# Antibody mutations against a Rhizobium DUF6894 protein

The starting design was an antibody Fv modelled against a DUF6894 domain-containing protein from Rhizobium, with its light chain making most of the contact.

Target sequence: MTRYFFDIDNGDGFIPDQMGKNLDRNVEITDEIAQIVTDISNDEINGRDDFRVKVSVRDEAGNPIAVSTMTFATEWLKKES

Starting design: VH: EVQLVQSGAEVKKPGASVKVSCKASGYTFTSHSIHWVRQAPGQGLEWMGRIQPKNGNTNYAQKFQGRVTMTRDTSISTAYMELSRLRSDDTAVYYCARSLRSYWGQGTLVTVSS VL: QSVLTQPPSVSEAPRQRVTISCSGSSSNILVMFVHWYQQLPGKAPKLLIYYDDARAAGVSDRFSGSKSGTSASLAISGLQSEDEADYYCAAIDSSINETVFGGGTKLTVL

Predicted complex (target, then binder):
Amino acid sequence: MTRYFFDIDNGDGFIPDQMGKNLDRNVEITDEIAQIVTDISNDEINGRDDFRVKVSVRDEAGNPIAVSTMTFATEWLKKES
Amino acid sequence: EVQLVQSGAEVKKPGASVKVSCKASGYTFTSHSIHWVRQAPGQGLEWMGRIQPKNGNTNYAQKFQGRVTMTRDTSISTAYMELSRLRSDDTAVYYCARSLRSYWGQGTLVTVSS
Amino acid sequence: QSVLTQPPSVSEAPRQRVTISCSGSSSNILVMFVHWYQQLPGKAPKLLIYYDDARAAGVSDRFSGSKSGTSASLAISGLQSEDEADYYCAAIDSSINETVFGGGTKLTVL
């Protein structure tokens, strides 16, 4: 069991993970990232045309393990005047 | 249109305090953070901190911790930055910016001289 | 001094391409979004690039952002005299939970 920390950058603020989570396998890390991205997307995207989030994973020693980026962008095909 | 309009230039003596205002319009004031950034003459940009207008939560750069206070009044869509115990090296243009990745105010020159 | 390191100045001829570098670390550029600002003489900074590589509204496609590892780059193609300005990179540094700016790069065309 290894403890991992999932830090969030939404381009405006930084939310460090102070608790961490004990995970057994790398696939559990990816699943946790996906859950975080989904929760943030539900809360942040409403009314926005453009939004990105970066989730960075570090181990207990502070070593970077993974960085995942989710991008939401709307391209309007009919311009408003 | 989104606008951030700052209060006018100020001249202060060392040891005084200054409070700069930043009035926002053209968007929902509580939906974006407000950042404060300063620039000394001929120098680069220096981040001072940010405030979340929705709840008033702040994050200050360590350099300014204890001297800076960031507040807001949501009823008039205005953010404030107060810097106390001014020194001559606090002479700078002070900017507010919405979410750093969008609109900036016009800047407020604060001059600290004896 | 800056946590993010930029060359103090760059210059290049009109119609050519220039790249401005921004060197950081594993506590900032590696794991955080990079944003770029243009500051014309006497003006407030203006957002050019955010989220590493997204162009702000109204910014010409001559400007592009990229990053690799702990370094980010702003590229400007088809240089024009109007591009003469100071350019700053910025990112959050996770070790201090602060936004940090690069020291700025003065671009001279010619």

Numbering runs sequentially along each chain. Light Phe33 lay across the target's strands, and light CDR-L3 covered target Gly13 and Phe14. Light Asp52 and Asp53 formed salt bridges with target Lys54 and Arg52, respectively. The heavy chain reached the target loop at Gly11 and Asp12, with heavy Arg101 near the similarly charged target Arg48.

Nothing was measured in the lab: both the structures and the effects of mutations were computed predictions. Each round started from the best design so far, called the template.

## Round 1: light M32G

Light M32G, in CDR-L1, improved predicted binding and entered the template. Methionine had rested against target Asp9 and Phe14, whereas glycine only grazed target Asp9 and Lys54. The backbones of heavy Ser31 and Leu100 gained hydrogen bonds to target Arg48 and Asp12, respectively, although light Asp52 lost its salt bridge. Removing the side chain may have let the antibody settle more favorably.

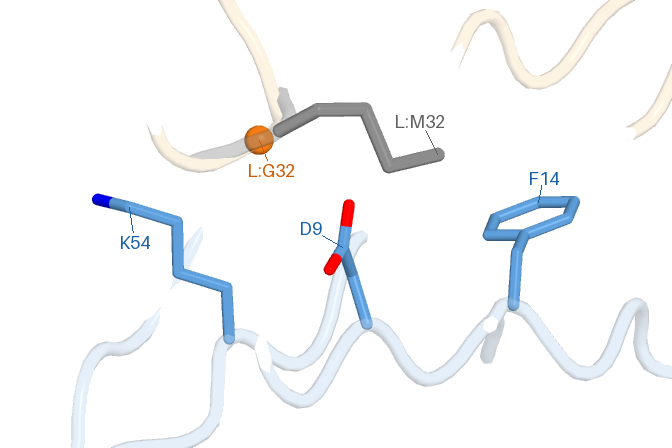
Light M32G is shown with the old side chain in gray, the new residue in orange, and target Asp9, Phe14 and Lys54 in blue. In every panel, a dashed line is a polar contact in that particular model; the text goes by what most predictions agree on, which may be fewer bonds.

## Round 2: light Y51Q

With light Y51Q, in CDR-L2, predicted binding was greatly reduced, and the template stood. Tyrosine had lain against target Phe51 and Arg52 and hydrogen-bonded to the target backbone at Asn10 and Arg52. The variant could not be placed reliably, suggesting that a polar amide was no substitute for the aromatic side chain.

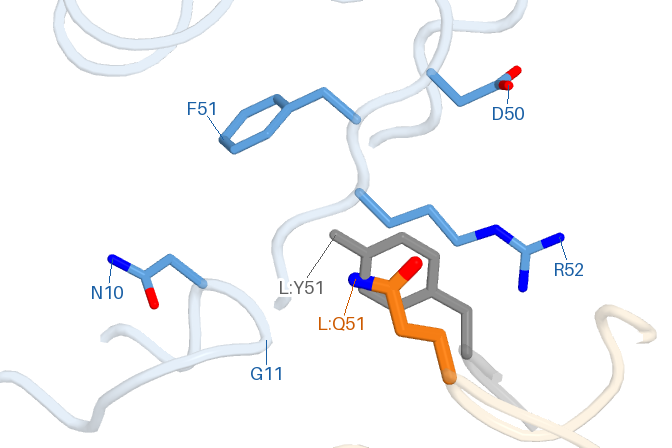
Light Y51Q is shown with target Asn10, Phe51 and Arg52.

## Round 3: heavy Q52E + light D52E

Heavy Q52E + light D52E improved predicted binding, and both were carried forward. Light Asp52 had only brushed target Lys54, while the longer glutamate formed a salt bridge with it. Heavy position 52, in CDR-H2, had no consistent target contact before or after. The restored bridge is a plausible explanation, but neither mutation was tested alone.

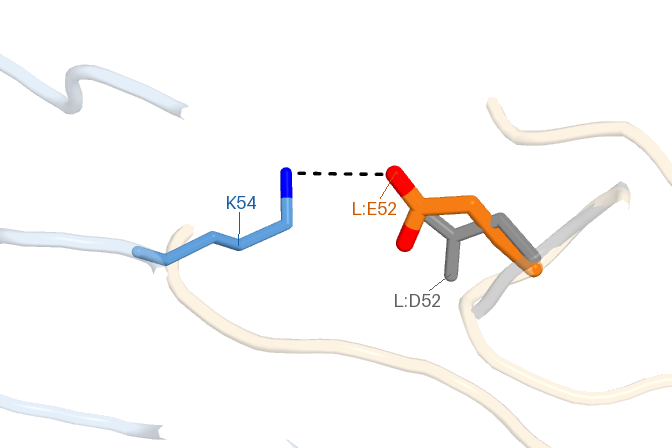
Light D52E is shown with target Lys54.

## Round 4: light F33K

Predicted binding was sharply reduced by light F33K, in CDR-L1, which was dropped. Phenylalanine had spanned target Asp9 to Gly11, Arg52 to Lys54, and Thr69. With lysine, no dependable arrangement of the complex emerged. A flexible, positive side chain probably suited neither this broad surface nor its basic residues.

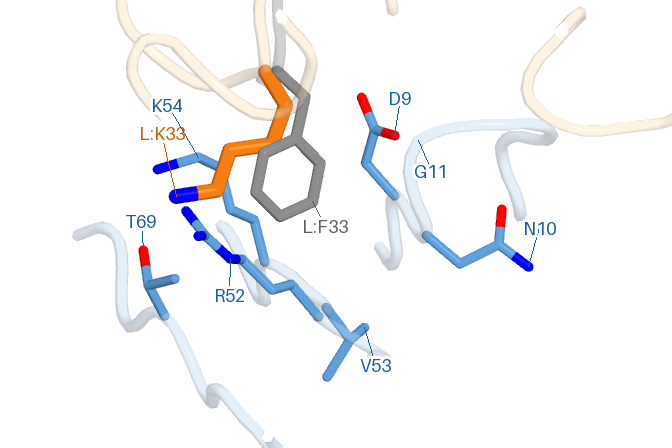
Light F33K, laid onto the earlier design's pose, is shown with target Asp9, Arg52, Val53, Lys54 and Thr69.

## Round 5: light I92N

Light I92N, in CDR-L3, left predicted binding essentially unchanged, so isoleucine stayed. It had touched target Asp12, Gly13 and Phe14. Asparagine kept the latter two and hydrogen-bonded to target Asp9, while light Asn97 lost contact with target Phe14. Polar gains may have offset lost packing.

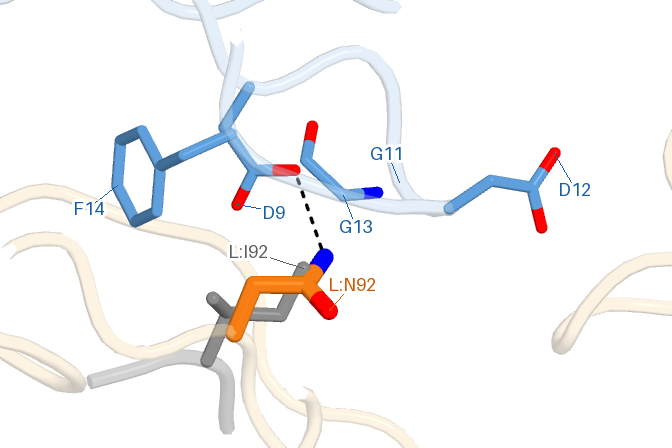
Light I92N is shown with target Asp9, Asp12, Gly13 and Phe14.

## Round 6: heavy H32D

Predicted binding was improved by heavy H32D, in CDR-H1, which joined the template. Histidine had made only glancing contact with target Arg48, whereas aspartate formed a salt bridge with it. Heavy Arg101 also no longer sat close to that arginine, so the gain may reflect both added attraction and eased repulsion.

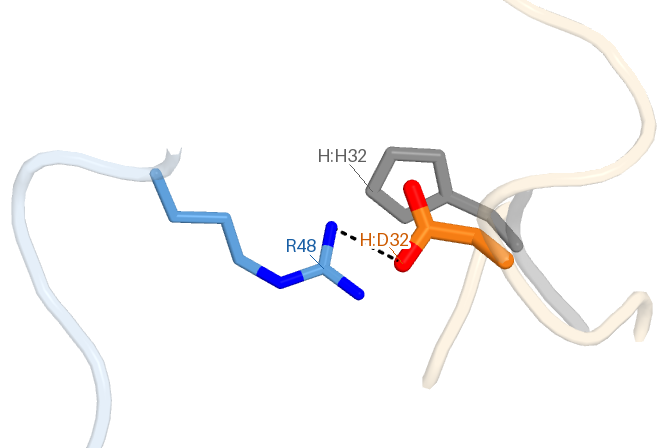
Heavy H32D is shown with target Arg48.

## Round 7: light Y51E

Light Y51E reduced predicted binding and was not kept. Glutamate retained contact with target Arg52 but lost the tyrosine's contact with target Phe51. The salt bridge from heavy Asp32 to target Arg48 disappeared, as did the hydrogen bond from light Tyr50 to target Asp50. Even beside an arginine, a negative charge apparently could not replace the ring.

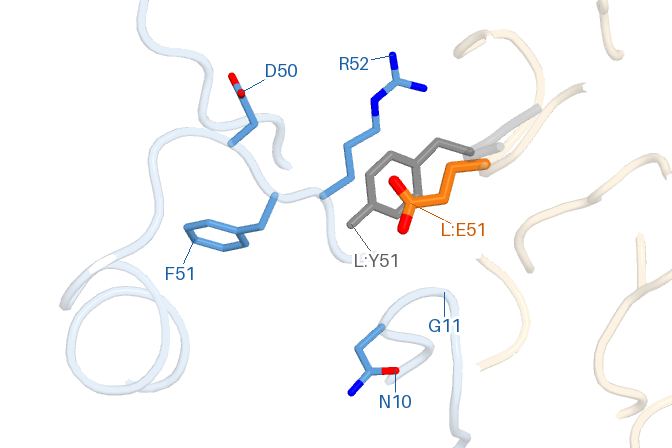
Light Y51E is shown with target Asp50, Phe51 and Arg52.

## Round 8: light D53L

After light D53L, in CDR-L2, predicted binding was greatly reduced, and aspartate remained. Its salt bridge with target Arg52 gave way to a faint touch from leucine, and light Tyr51 lost the hydrogen bond from its backbone to that arginine. The charge pair probably helped hold this loop against the target strand.

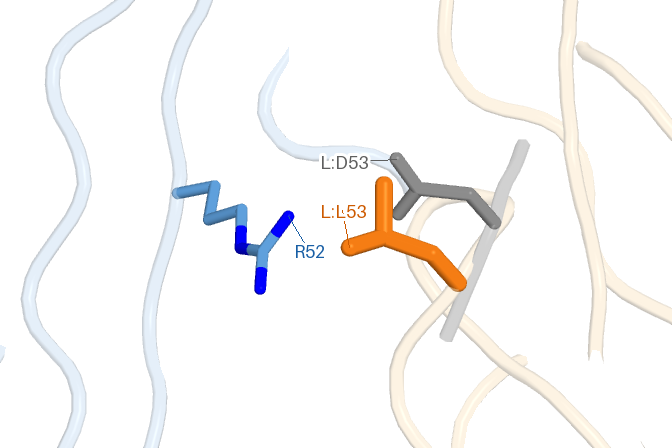
Light D53L is shown with target Arg52.

## Round 9: light Y51R

Light Y51R strongly reduced predicted binding and was discarded. Tyrosine had fitted against target Phe51 and Arg52, but the variant's position was too uncertain to assign contacts. Losing the ring while bringing positive charge toward target Arg52 is a likely cause.

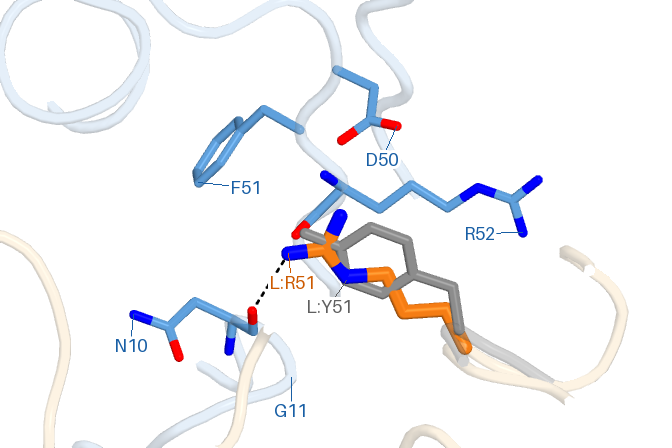
Light Y51R is shown with target Asp50, Phe51 and Arg52.

## Round 10: heavy D32F

With heavy D32F, predicted binding was reduced, so the template kept aspartate. Phenylalanine lay against target Arg48 in place of the salt bridge, and heavy Arg101 was again near that arginine. Aspartate had now outperformed both histidine and phenylalanine, suggesting that charge mattered more here than a ring's surface.

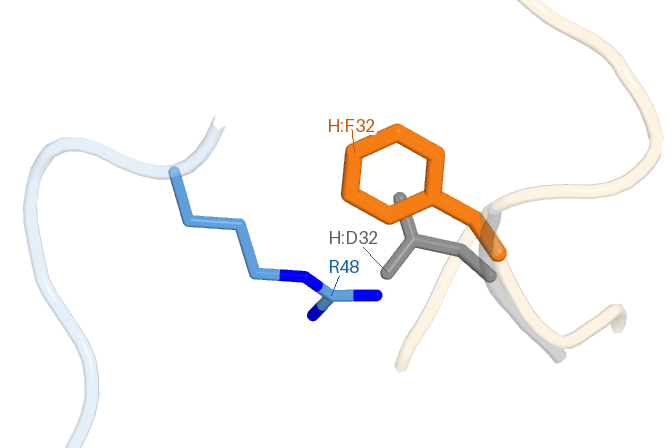
Heavy D32F is shown with target Arg48.

## Round 11: light E52W

Light E52W reduced predicted binding and was set aside. Tryptophan leaned on target Lys54 but could not reproduce the glutamate's salt bridge, and light Val31 lost contact with target Ser56. This supported a role for the charge pair, without separating the mutations of round 3.

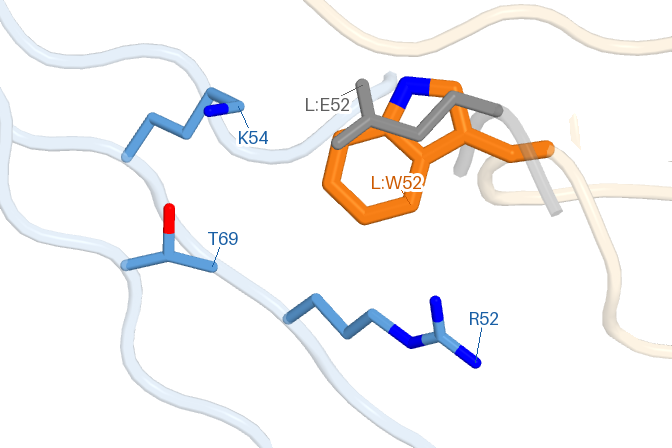
Light E52W is shown with target Arg52, Lys54 and Thr69.

## Round 12: light F33Y

Predicted binding was reduced with light F33Y, and phenylalanine was retained. Tyrosine preserved most of the ring's contacts and added a hydrogen bond to the backbone of target Val53, but lost target Thr69. Accommodating a polar hydroxyl may have cost more than the new bond returned.

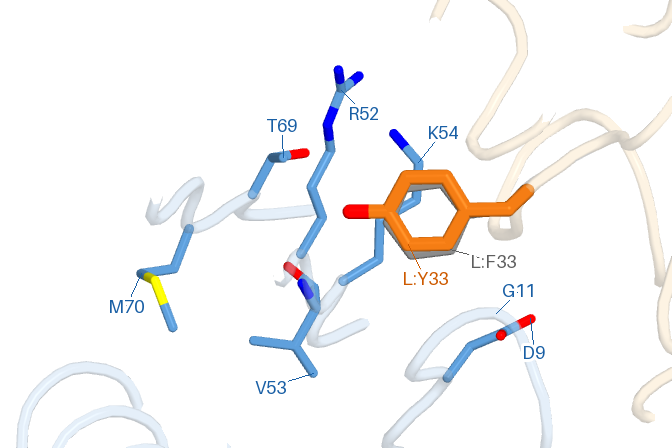
Light F33Y is shown with target Arg52, Val53, Lys54 and Thr69.

## Round 13: heavy R101E + light Y51P

Together, heavy R101E + light Y51P greatly reduced predicted binding, and neither was adopted. Heavy Arg101, in CDR-H3, had touched target Gly11, while light Tyr51 had engaged target Phe51 and Arg52. The variant had no trustworthy placement. Proline lacks both an aromatic ring and a backbone amide hydrogen, which may have mattered, but the loss could not be assigned to either mutation.

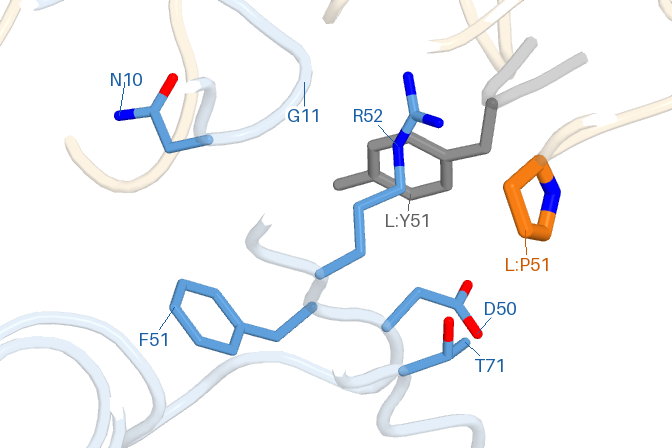
Light Y51P is shown with target Asp50, Phe51 and Arg52.

## Round 14: heavy S99R

Heavy S99R, in CDR-H3, reduced predicted binding, leaving the template as it was. Serine had just reached target Asp12, and arginine made fuller contact with it. However, both the new arginine and heavy Arg101 sat near target Arg48, so repulsion probably outweighed the added packing.

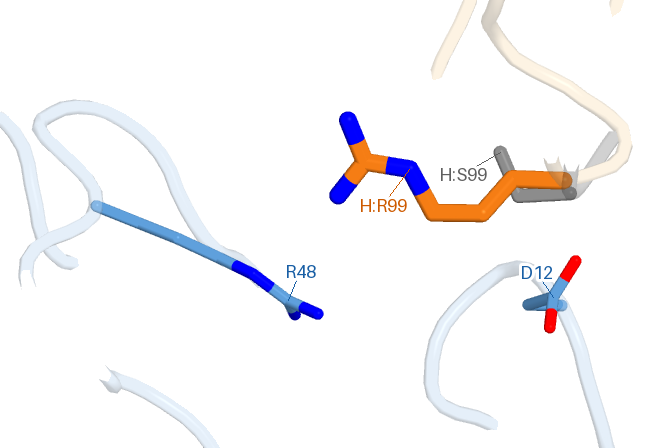
Heavy S99R is shown with target Asp12 and Arg48.

## Round 15: light D53Y

Predicted binding was reduced by light D53Y, which was not carried forward. Tyrosine made no lasting target contact. As with leucine, target Arg52 lost both its salt bridge and its hydrogen bond with the backbone of light Tyr51. The contacts did not explain why tyrosine cost less than leucine.

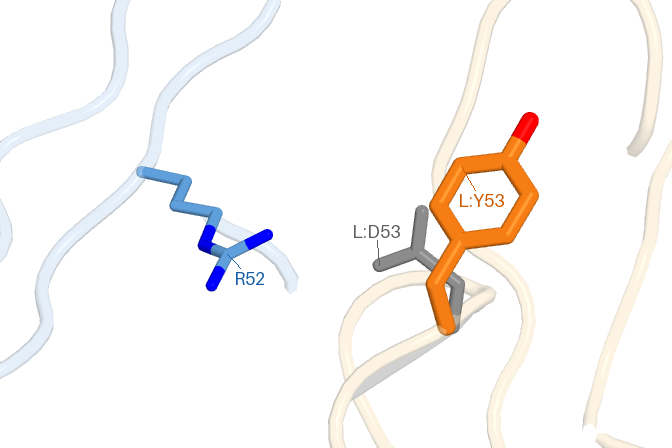
Light D53Y is shown with target Arg52.

## Round 16: light G32R

Light G32R greatly reduced predicted binding, and glycine stayed. Where glycine had hardly met the target, arginine formed a salt bridge with target Asp9, hydrogen-bonded to target Ser56 and touched target Phe14. Yet heavy Leu100 and light Ile92 lost their packing against target Asp12, and light Asn97 lost target Phe14. Like methionine, the long side chain may have disturbed the wider fit.

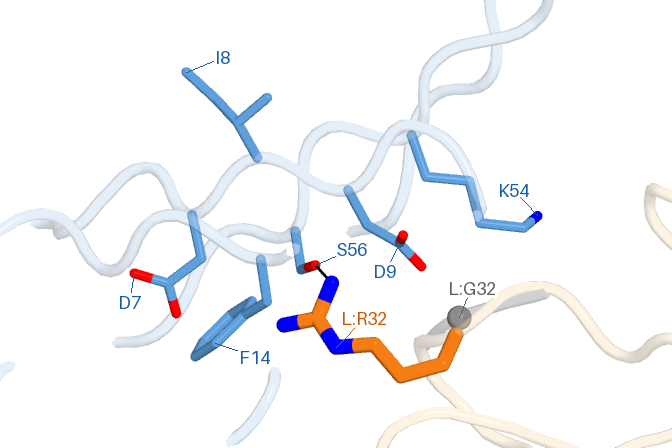
Light G32R is shown with target Asp9, Phe14, Lys54 and Ser56.

## The final design and what the target wants

The best design was the template from round 6, carrying light M32G + light D52E + heavy Q52E + heavy H32D. Its predicted binding was greatly improved over the start, and its interface was modelled with confidence.

Final design: VH: EVQLVQSGAEVKKPGASVKVSCKASGYTFTSDSIHWVRQAPGQGLEWMGRIEPKNGNTNYAQKFQGRVTMTRDTSISTAYMELSRLRSDDTAVYYCARSLRSYWGQGTLVTVSS VL: QSVLTQPPSVSEAPRQRVTISCSGSSSNILVGFVHWYQQLPGKAPKLLIYYEDARAAGVSDRFSGSKSGTSASLAISGLQSEDEADYYCAAIDSSINETVFGGGTKLTVL

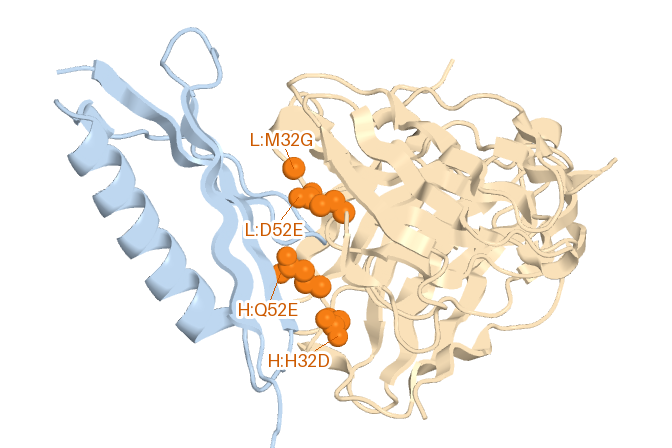
The whole final complex is shown with the target in pale blue, the binder in pale orange, and side chains that differ from the start as orange spheres.

The predictions favored aromatic residues against the target's strands: phenylalanine at light 33, where even tyrosine fell short, and tyrosine at light 51. Around them, they favored acidic partners for the target's basic residues, pairing heavy Asp32 with target Arg48, light Asp53 with target Arg52, and light Glu52 with target Lys54.

The target loop from Gly11 to Phe14 was held by heavy Ser33, His35, Leu100 and Arg101, together with light His35 and CDR-L3. Light 92 accepted either isoleucine or asparagine, while light 32 did best as glycine.

The predictions argued against long side chains at light 32, added positive charge near target Arg48, replacing either aromatic anchor, and trading any of these salt bridges for a bulky neutral residue.